# Editing a minibinder against an immunity protein 35 domain

The target is an immunity protein 35 domain-containing protein from Hyphomicrobiales, and this sequence may be just one domain of it: MDVHNAAEAETIFRTKFLSTLKHDFVVLETQEHDFGWVFLYTTRRYVETKDPSTLVPGSGPVVVLRNGDVVPLTTSAPPDMAIAAFEADWRKAQGR

The starting design is a 93-residue minibinder: MSKEEKALDAIEYLLETLKNSVKDHKEDFKDYTEELEKILEDYEKDPGSEKIVKRYKKLARKIIKKLKKYAPGLGKHSQLVILGAIMKTEALN

Modelled complex:
């Protein structure tokens, strides 16, 4: 499957990843990269209340690759560091 | 939420925090994760047990103290999740 734009990537993110989860999530940010798209997301309840207890543990950045694969990233580091580490690994795999 | 539901929610949330928010430090929390899994299992078999909640609270204090040491090196999302776990645990007092 070839993913051509952010709208197609978001549809995949919602249908392949968010649909498997119980909570009501909203997309905070979409980033385009050479490898595909990154989605940052959180619960609607957190956006509305700012109550930390409404956050879902492990809601880290999620990559949708241009082939339609979905790769969730860690929350054990800041999002920019997690994304940079993923990109570095992706570039390594490309050079093989 | 009932008293029983609040306890289950707190136990589950802290366990999910260990599994998902400090994933890169998983080995450092392995024994705590196993202890917490045992508490969850015991509570599911004996819901509402005050003894198990007391057991949870003692373990949670140790876990939260350790999580606070790791928090500055984590992303903001994980820092807030840890705060959420603290809030849910304190609500049992």
């Amino acid at each position: 499957m070839d993913v051509h734009n952010a709208a197609e990537a978001e549809t995949i993110f919602r249908t392949k990843f968010l649909s498997t989860l119980k909570h009501d999530f909203v997309v905070l940010e979409t980033q385009e990269h050479d490898f595909g798209w990154v989605f940052l997301y959180t619960t609607r309840r957190y956006v509305e209340t700012k109550d930390p207890s409404t956050l879902v543990p492990g809601s880290g950045p999620v990559v949708v690759l241009r082939n339609g694969d979905v790769v969730p990233l860690t929350t054990s580091a800041p999002p920019d560091m997690a994304i940079a580490a993923f990109e570095a690994d992706w570039r390594k795999a490309q050079g093989r | 939420m009932s008293k029983e539901e609040k306890a289950l929610d707190a136990i589950e949330y802290l366990l999910e925090t260990l599994k998902n928010s400090v994933k890169d430090h998983k080995e450092d929390f392995k024994d705590y994760t196993e202890e917490l899994e045992k508490i969850l299992e015991d509570y599911e078999k004996d819901p509402g047990s005050e003894k198990i909640v007391k057991r949870y609270k003692k373990l949670a204090r140790k876990i939260i103290k350790k999580l606070k040491k790791y928090a500055p090196g984590l992303g903001k999302h994980s820092q807030l999740v840890i705060l959420g776990a603290i809030m849910k645990t304190e609500a049992l007092n």

The site runs from the target's short helical stretch at P52 and S53 into a loop, L55 to S59, and takes in another loop around T75 and S76. The binder meets it with helix 1, helix 4 and nearby loop residues. Much of this surface offers either nonpolar rings and branches to lean on or backbone groups to hydrogen-bond with.

Every structure and binding outcome here comes from computation, and none is measured. Each mutant is made from the best design so far and compared with it. All edits are in the binder.

## Y13R/S21F

How does Y13R/S21F fare against the target, compared with the starting design? It is predicted to fare far worse.

In helix 1, Y13 lies against the target's P57 and hydrogen-bonds to the backbone of P52 and L55, while the backbone of binder S21 bonds to target S76. The mutant has no reliable modelled placement. Trading an aromatic ring for a flexible, charged chain could undo the fit at P57, but the bulky F21 could also be responsible. Neither edit is kept.

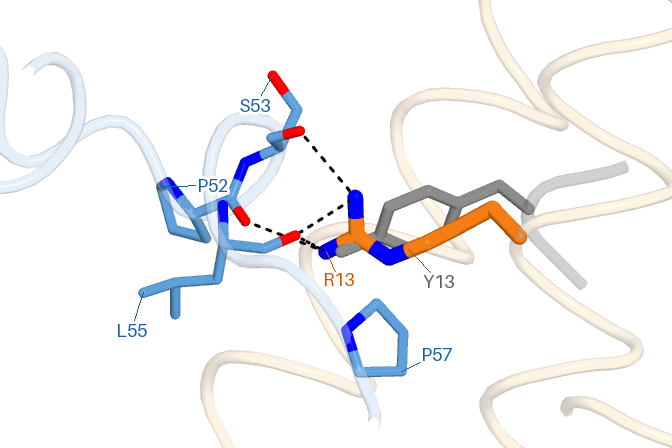
Y13R near target P52, S53, L55 and P57, with the old side chain gray, the new one orange and target residues blue, as in all the close-ups. The close-ups each come from a single predicted structure, whose polar contacts are dashed; the text goes by what most predictions agree on, which may be fewer bonds.

## H77F

If you tried H77F, what would you anticipate for binding? Essentially no change is predicted.

H77, in helix 4, touches the target's L55, S59 and T75 and hydrogen-bonds to the backbone of V56 and S59. Phenylalanine cannot make those bonds and keeps only the L55 contact. Elsewhere, binder D24 and S78 lose hydrogen bonds, while N20 gains contact with target G58. Nonpolar packing may offset the lost bonds. Histidine stays.

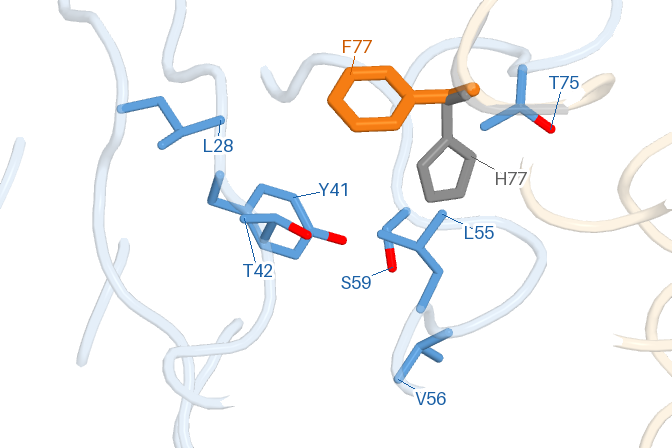
H77F among target residues including L55, V56, S59 and T75.

## V22F/G84A

What's the verdict on V22F/G84A? Very favourable: predicted binding improves greatly.

G84, in helix 4, only grazes the target's P52 and S53, whereas alanine rests its methyl group on P52. Alanine also generally steadies a helix better than glycine. Position 22, in helix 1, only brushes target S76 with either side chain.

Nearby hydrogen bonds rearrange. Binder S21 gains bonds to target G58 and T75, and D24 gains one to T74, while N20 loses its bond to T75 and D24 its backbone bond to S76. Binder H77 also leaves target L55. The gain cannot be assigned to either edit alone, and both are carried forward in the new best design so far.

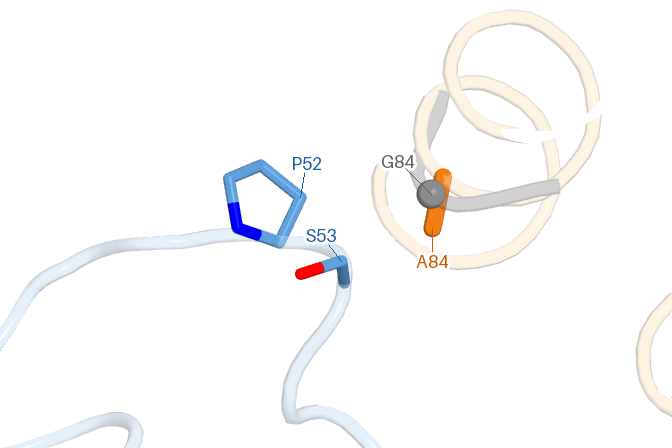
G84A beside target P52 and S53.

## A84V/M87Q

Judge A84V/M87Q: does binding drop? Yes, it is predicted to drop.

Both helix 4 positions start out against the target's P52. Valine keeps that contact and reaches S53, but glutamine makes no lasting contact. Binder K88 also loses target S53, and H77 loses its bond to S59 while regaining L55. A polar amide may be a poorer partner for proline than methionine is, or the branched valine may crowd the site. Both edits are dropped.

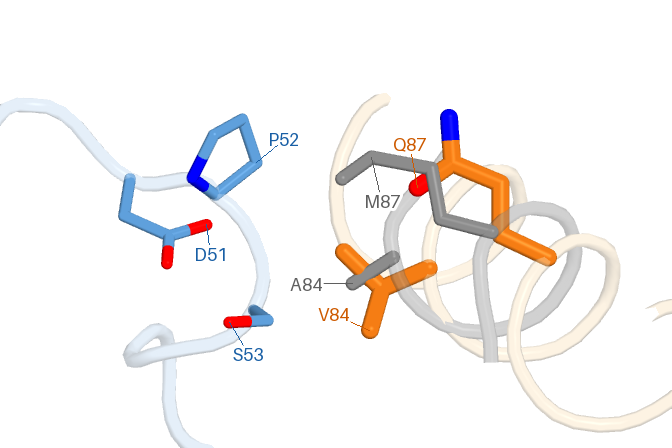
A84V and M87Q near target D51, P52 and S53.

## E16L/A84S

Is E16L/A84S better, worse or the same for binding? Far worse, by prediction.

Leucine in helix 1 touches the target's P57 just as glutamate does. Serine at 84 still touches target P52, but binder M87 loses its contact there, and H77 regains target L55. A hydroxyl may sit poorly against the nonpolar proline ring, although this pair cannot separate that effect from the loss of E16's charge. E16 and A84 remain.

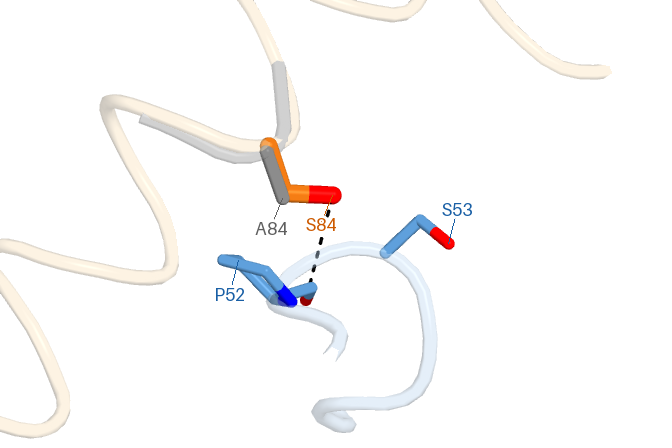
A84S next to target P52 and S53.

## T33K

Should T33K be considered a gain-of-binding mutant? No, it is predicted to lose binding.

Position 33 lies in helix 2, where neither threonine nor lysine keeps any contact with the target. The contacts do not explain the decline, though the added positive charge could act indirectly. Threonine stays.

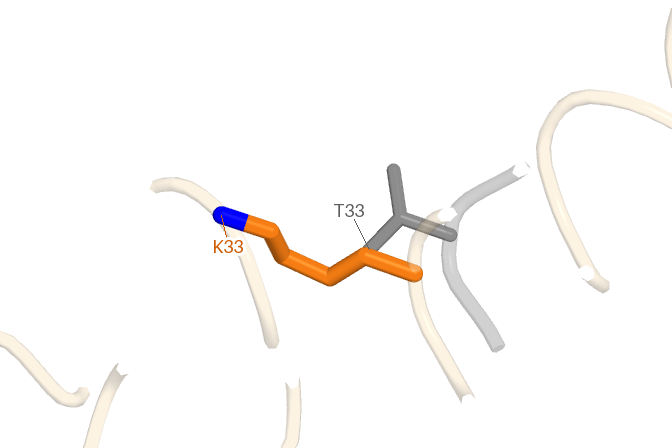
T33K, with no target residue close enough to be drawn.

## T17V

How does T17V fare against the best design so far? It fares worse in the prediction.

T17, in helix 1, makes only glancing contact with the target's P57. Valine has nearly the same shape, with a methyl in place of the hydroxyl, and sits more fully against that proline. The added contact does not account for the decline; perhaps the hydroxyl has a role within the binder. The edit is set aside.

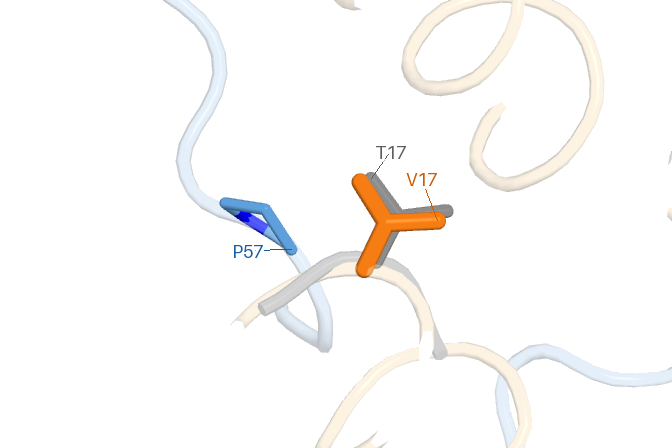
T17V beside target P57.

## L74I

What would you anticipate from L74I? A decline in predicted binding.

The binder's loop residue L74 leans on the target's S76, and so does isoleucine. The contacts therefore offer no explanation. Isoleucine branches closer to the backbone, which may suit the shape of this loop less well. Leucine is retained.

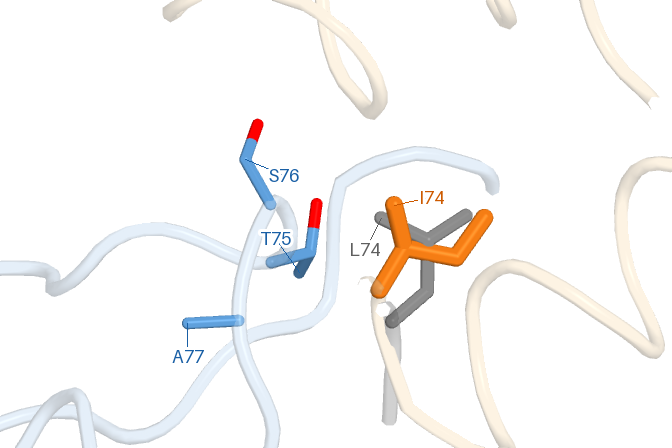
L74I near target T75, S76 and A77.

## N20E

What's the verdict on N20E? Neutral: predicted binding is about unchanged.

Asparagine and glutamate at this helix 1 position both lie against the target's P57. The contact apparently tolerates a longer side chain and a negative charge, but gains nothing from them. N20 stays.

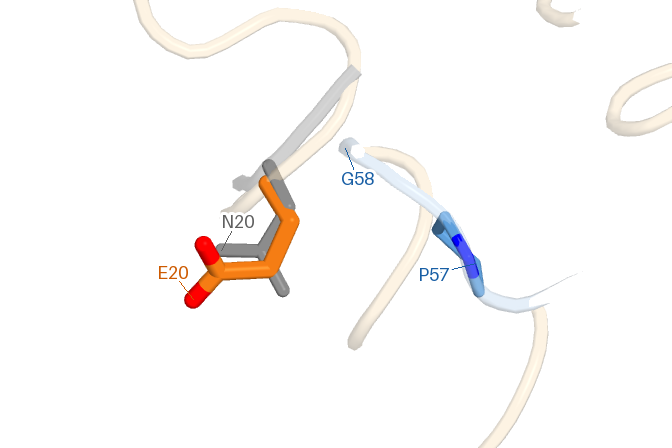
N20E beside target P57 and G58.

## T17V/L74I

Does binding drop when T17V and L74I are combined? Yes, the computed binding drops.

V17 again sits against the target's P57, while binder I74 now only skims target S76 and P78. Binder H77 picks up contact with target P57, and V81 with L55. Each edit is unfavourable alone, and these extra contacts do not rescue the pair, so neither is adopted.

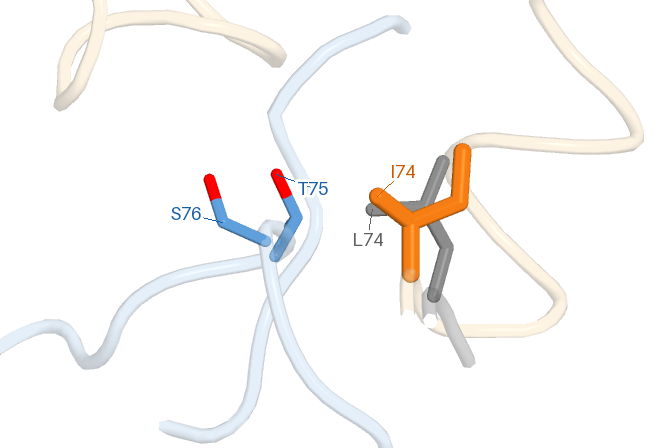
L74I near target T75 and S76.

## Y13E/L83R

Is Y13E/L83R better, worse or the same as the best design so far? Predicted binding is far worse.

Y13 bonds to the backbone of target L55 and covers P57, and L83, in helix 4, rests on target P52. With charges at both positions, the mutant cannot be placed on the target with any certainty. Proline rings offer no countercharge, so either edit could plausibly do the damage. Both are discarded.

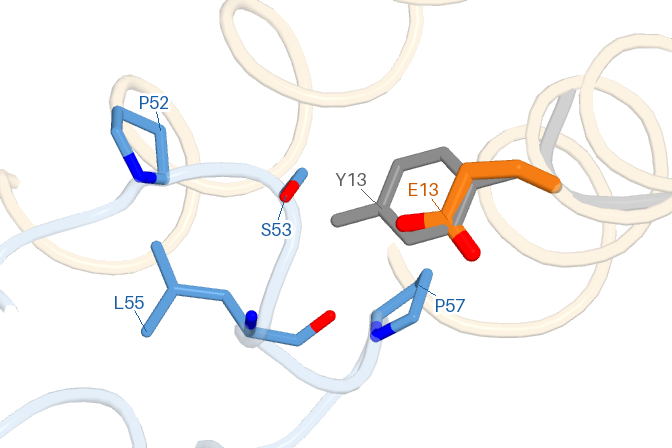
Y13E, with the mutant laid onto the earlier design's pose, near target P52, S53, L55 and P57.

## H77D

Does H77D count as a gain-of-binding mutant? No, the prediction is that it loses binding.

In the best design so far, H77 hydrogen-bonds to the backbone of target V56, G58 and S59 and touches S59 and T75. Aspartate merely grazes target L55. Binder D24 also loses contact with target S76, while V81 gains L55. Like phenylalanine, aspartate gives up the hydrogen bonds, but it probably offers too little packing in return and may put a charge near backbone carbonyls. Histidine stays.

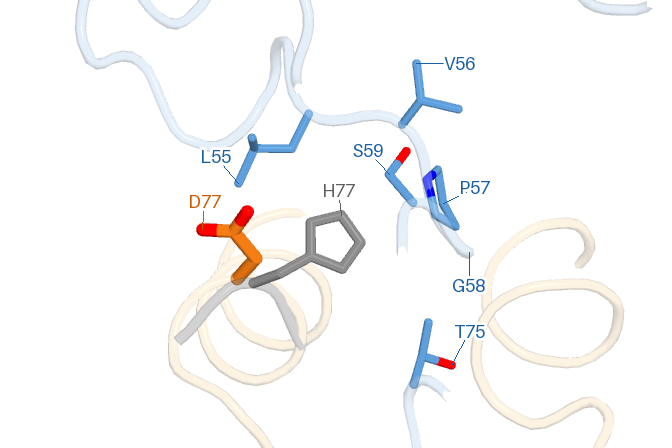
H77D by the target's L55–S59 loop and T75.

## V81W

How does V81W fare against the target? It is predicted to fare far worse.

V81, in helix 4, fits against the target's P57. With tryptophan there, no dependable bound arrangement emerges. Both residues are hydrophobic, so size is the likely problem: the large indole may hold helix 4 off the target's loop. Valine is kept.

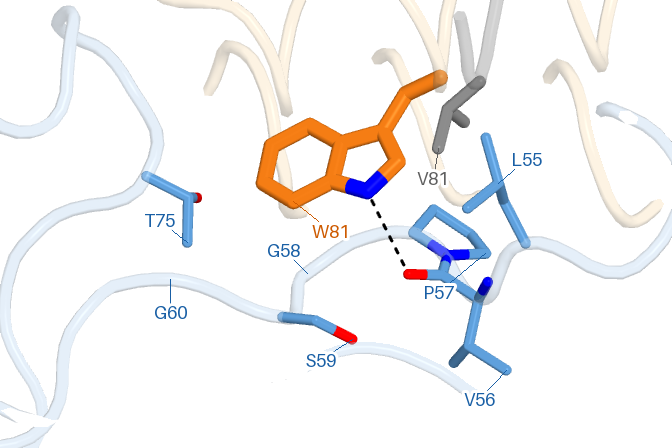
V81W by the target's L55–G60 stretch and T75.

## H77Q

If you tried H77Q, what outcome would you expect? An improvement in predicted binding.

Glutamine keeps a hydrogen bond to the backbone of target S59 and gives up histidine's bonds to V56 and G58. It instead reaches a target strand, bonding to the backbone of Y41 and to T42, and it lies against L55. Binder L80 also gains contact with target Y46.

A neutral amide can both donate and accept hydrogen bonds, and on a flexible side chain it seems well suited to bridging strand and loop. H77Q joins V22F and G84A in the new best design so far.

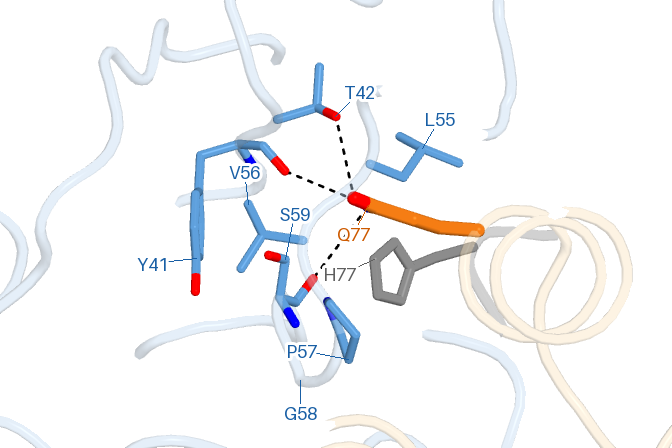
H77Q near target Y41, T42 and the L55–S59 loop.

## L74F

What's the verdict on L74F? Strongly unfavourable, with much weaker predicted binding.

Phenylalanine preserves this loop position's contact with the target's S76, and binder V81 gains target L55, so the contacts do not reveal the cause. Taken with L74I, the result suggests that the loop needs leucine's particular shape as well as its hydrophobicity. L74 remains.

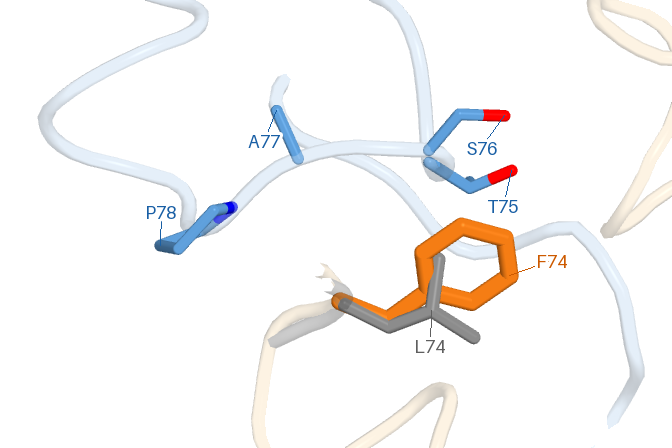
L74F near target T75, S76, A77 and P78.

## Y13W/F22Y

Judge Y13W/F22Y: does binding drop? Yes, it drops steeply in the prediction.

Y13 lies against the target's L55 and P57 and bonds to the L55 backbone, while binder F22 only brushes target T75 and S76. The mutant has no trustworthy modelled pose. Tryptophan is aromatic but wider than tyrosine and lacks its hydroxyl, which may spoil the fit. The hydroxyl added at 22 could equally disturb the binder's own packing. Neither edit is kept.

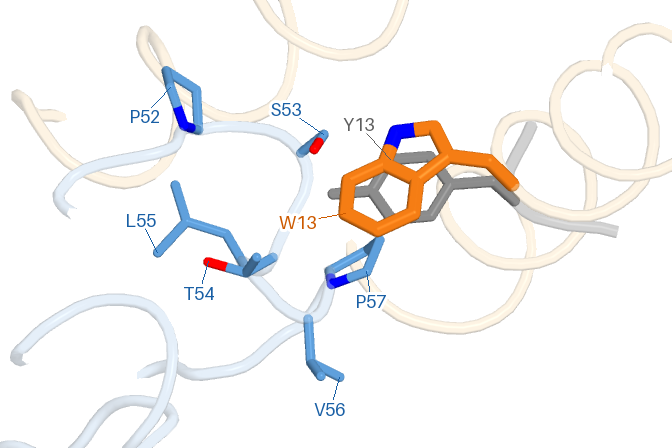
Y13W beside the target's P52–P57 stretch.

## G75A/Q77N

Is G75A/Q77N better, worse or the same? It is computed to bind far worse.

The binder's loop residue G75 skims the target's A77, P78 and P79, and alanine makes similarly faint contact with A77 and P78. At binder position 77, asparagine loses the bonds to target Y41, T42 and S59 and only grazes L55 and S59. Binder L80 loses target Y46, while V81 gains L55.

Asparagine has the same amide as glutamine but is one carbon shorter, so it probably cannot reach. Alanine may also strain the loop, and the two effects are not separated here. Both edits are dropped.

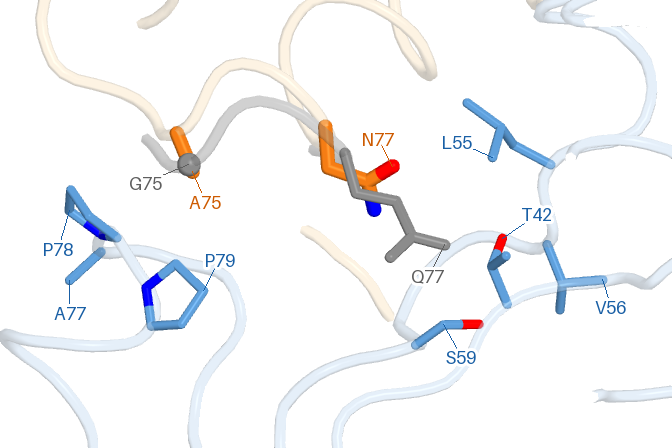
Q77N and G75A near target T42, L55, S59, A77, P78 and P79.

## G75F

Should G75F be considered a gain-of-binding mutant? No, a large loss of binding is predicted.

Phenylalanine turns glycine's faint contacts into real packing against the target's P79, and binder V81 gains target L55. Those additions do not explain the loss. Glycine allows backbone angles that other residues resist, and the loop leading into helix 4 may depend on that freedom, a reading that also fits the mutant carrying G75A. Glycine stays.

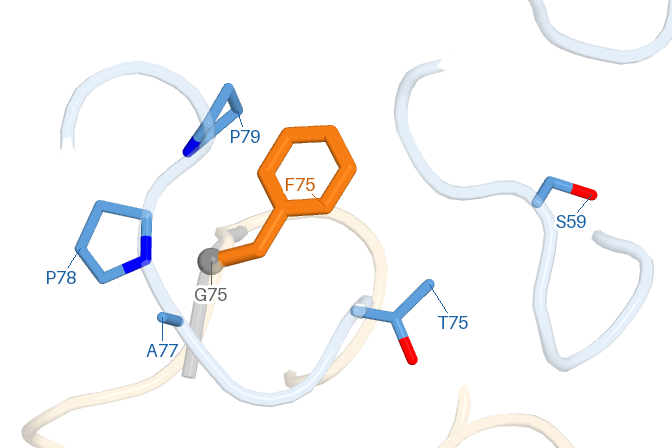
G75F near target S59, T75, A77, P78 and P79.

## E16M

How does E16M fare against the best design so far? It is predicted to fare about equally.

Methionine lies against the target's P57, as glutamate does, which suggests that this contact does not need a negative charge. It also hints that A84S matters more in the decline of E16L/A84S, though methionine is an imperfect stand-in for leucine. E16 is retained.

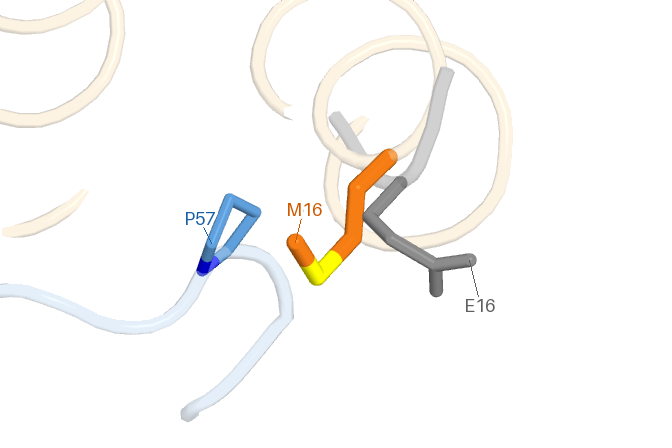
E16M beside target P57.

## The final design

The best design overall carries V22F, G84A and H77Q: MSKEEKALDAIEYLLETLKNSFKDHKEDFKDYTEELEKILEDYEKDPGSEKIVKRYKKLARKIIKKLKKYAPGLGKQSQLVILAAIMKTEALN

It is predicted to bind far better than the starting design, and its interface is modelled with confidence.

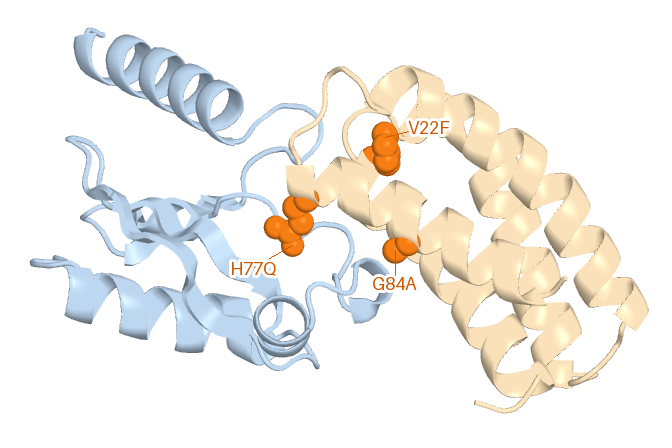
The whole final complex, with the target pale blue, the binder pale orange and the side chains that differ from the start shown as orange spheres.

## What this target wants from a binder

The predictions favor close-fitting, largely nonpolar cover for the target's P52, L55 and P57. Binder L80, A84 and M87 meet P52, while Y13 and V81 meet P57, with Y13 also bonding to the L55 backbone. Keep tyrosine at 13, since every mutant replacing it loses a reliable pose, although each carries a second edit. Keep a compact residue at 81. Alanine at 84 and phenylalanine at 22 are favored as a pair.

At binder position 77, the predictions favor glutamine, long and neutral enough to link target Y41, T42 and S59. Binder S21, D24 and S78 add hydrogen bonds around target G58, T74 and T75. The binder's loop does best with L74 and G75, while positions 16 and 20 each tolerate a substitution without gain.

The predictions argue against bulk at binder positions 74, 75 and 81, short polar side chains at 77, the edits T17V and T33K and, less certainly, charges at 13 and 83. Added contact alone is a poor guide, since both T17V and G75F touch the target more and are predicted to bind worse.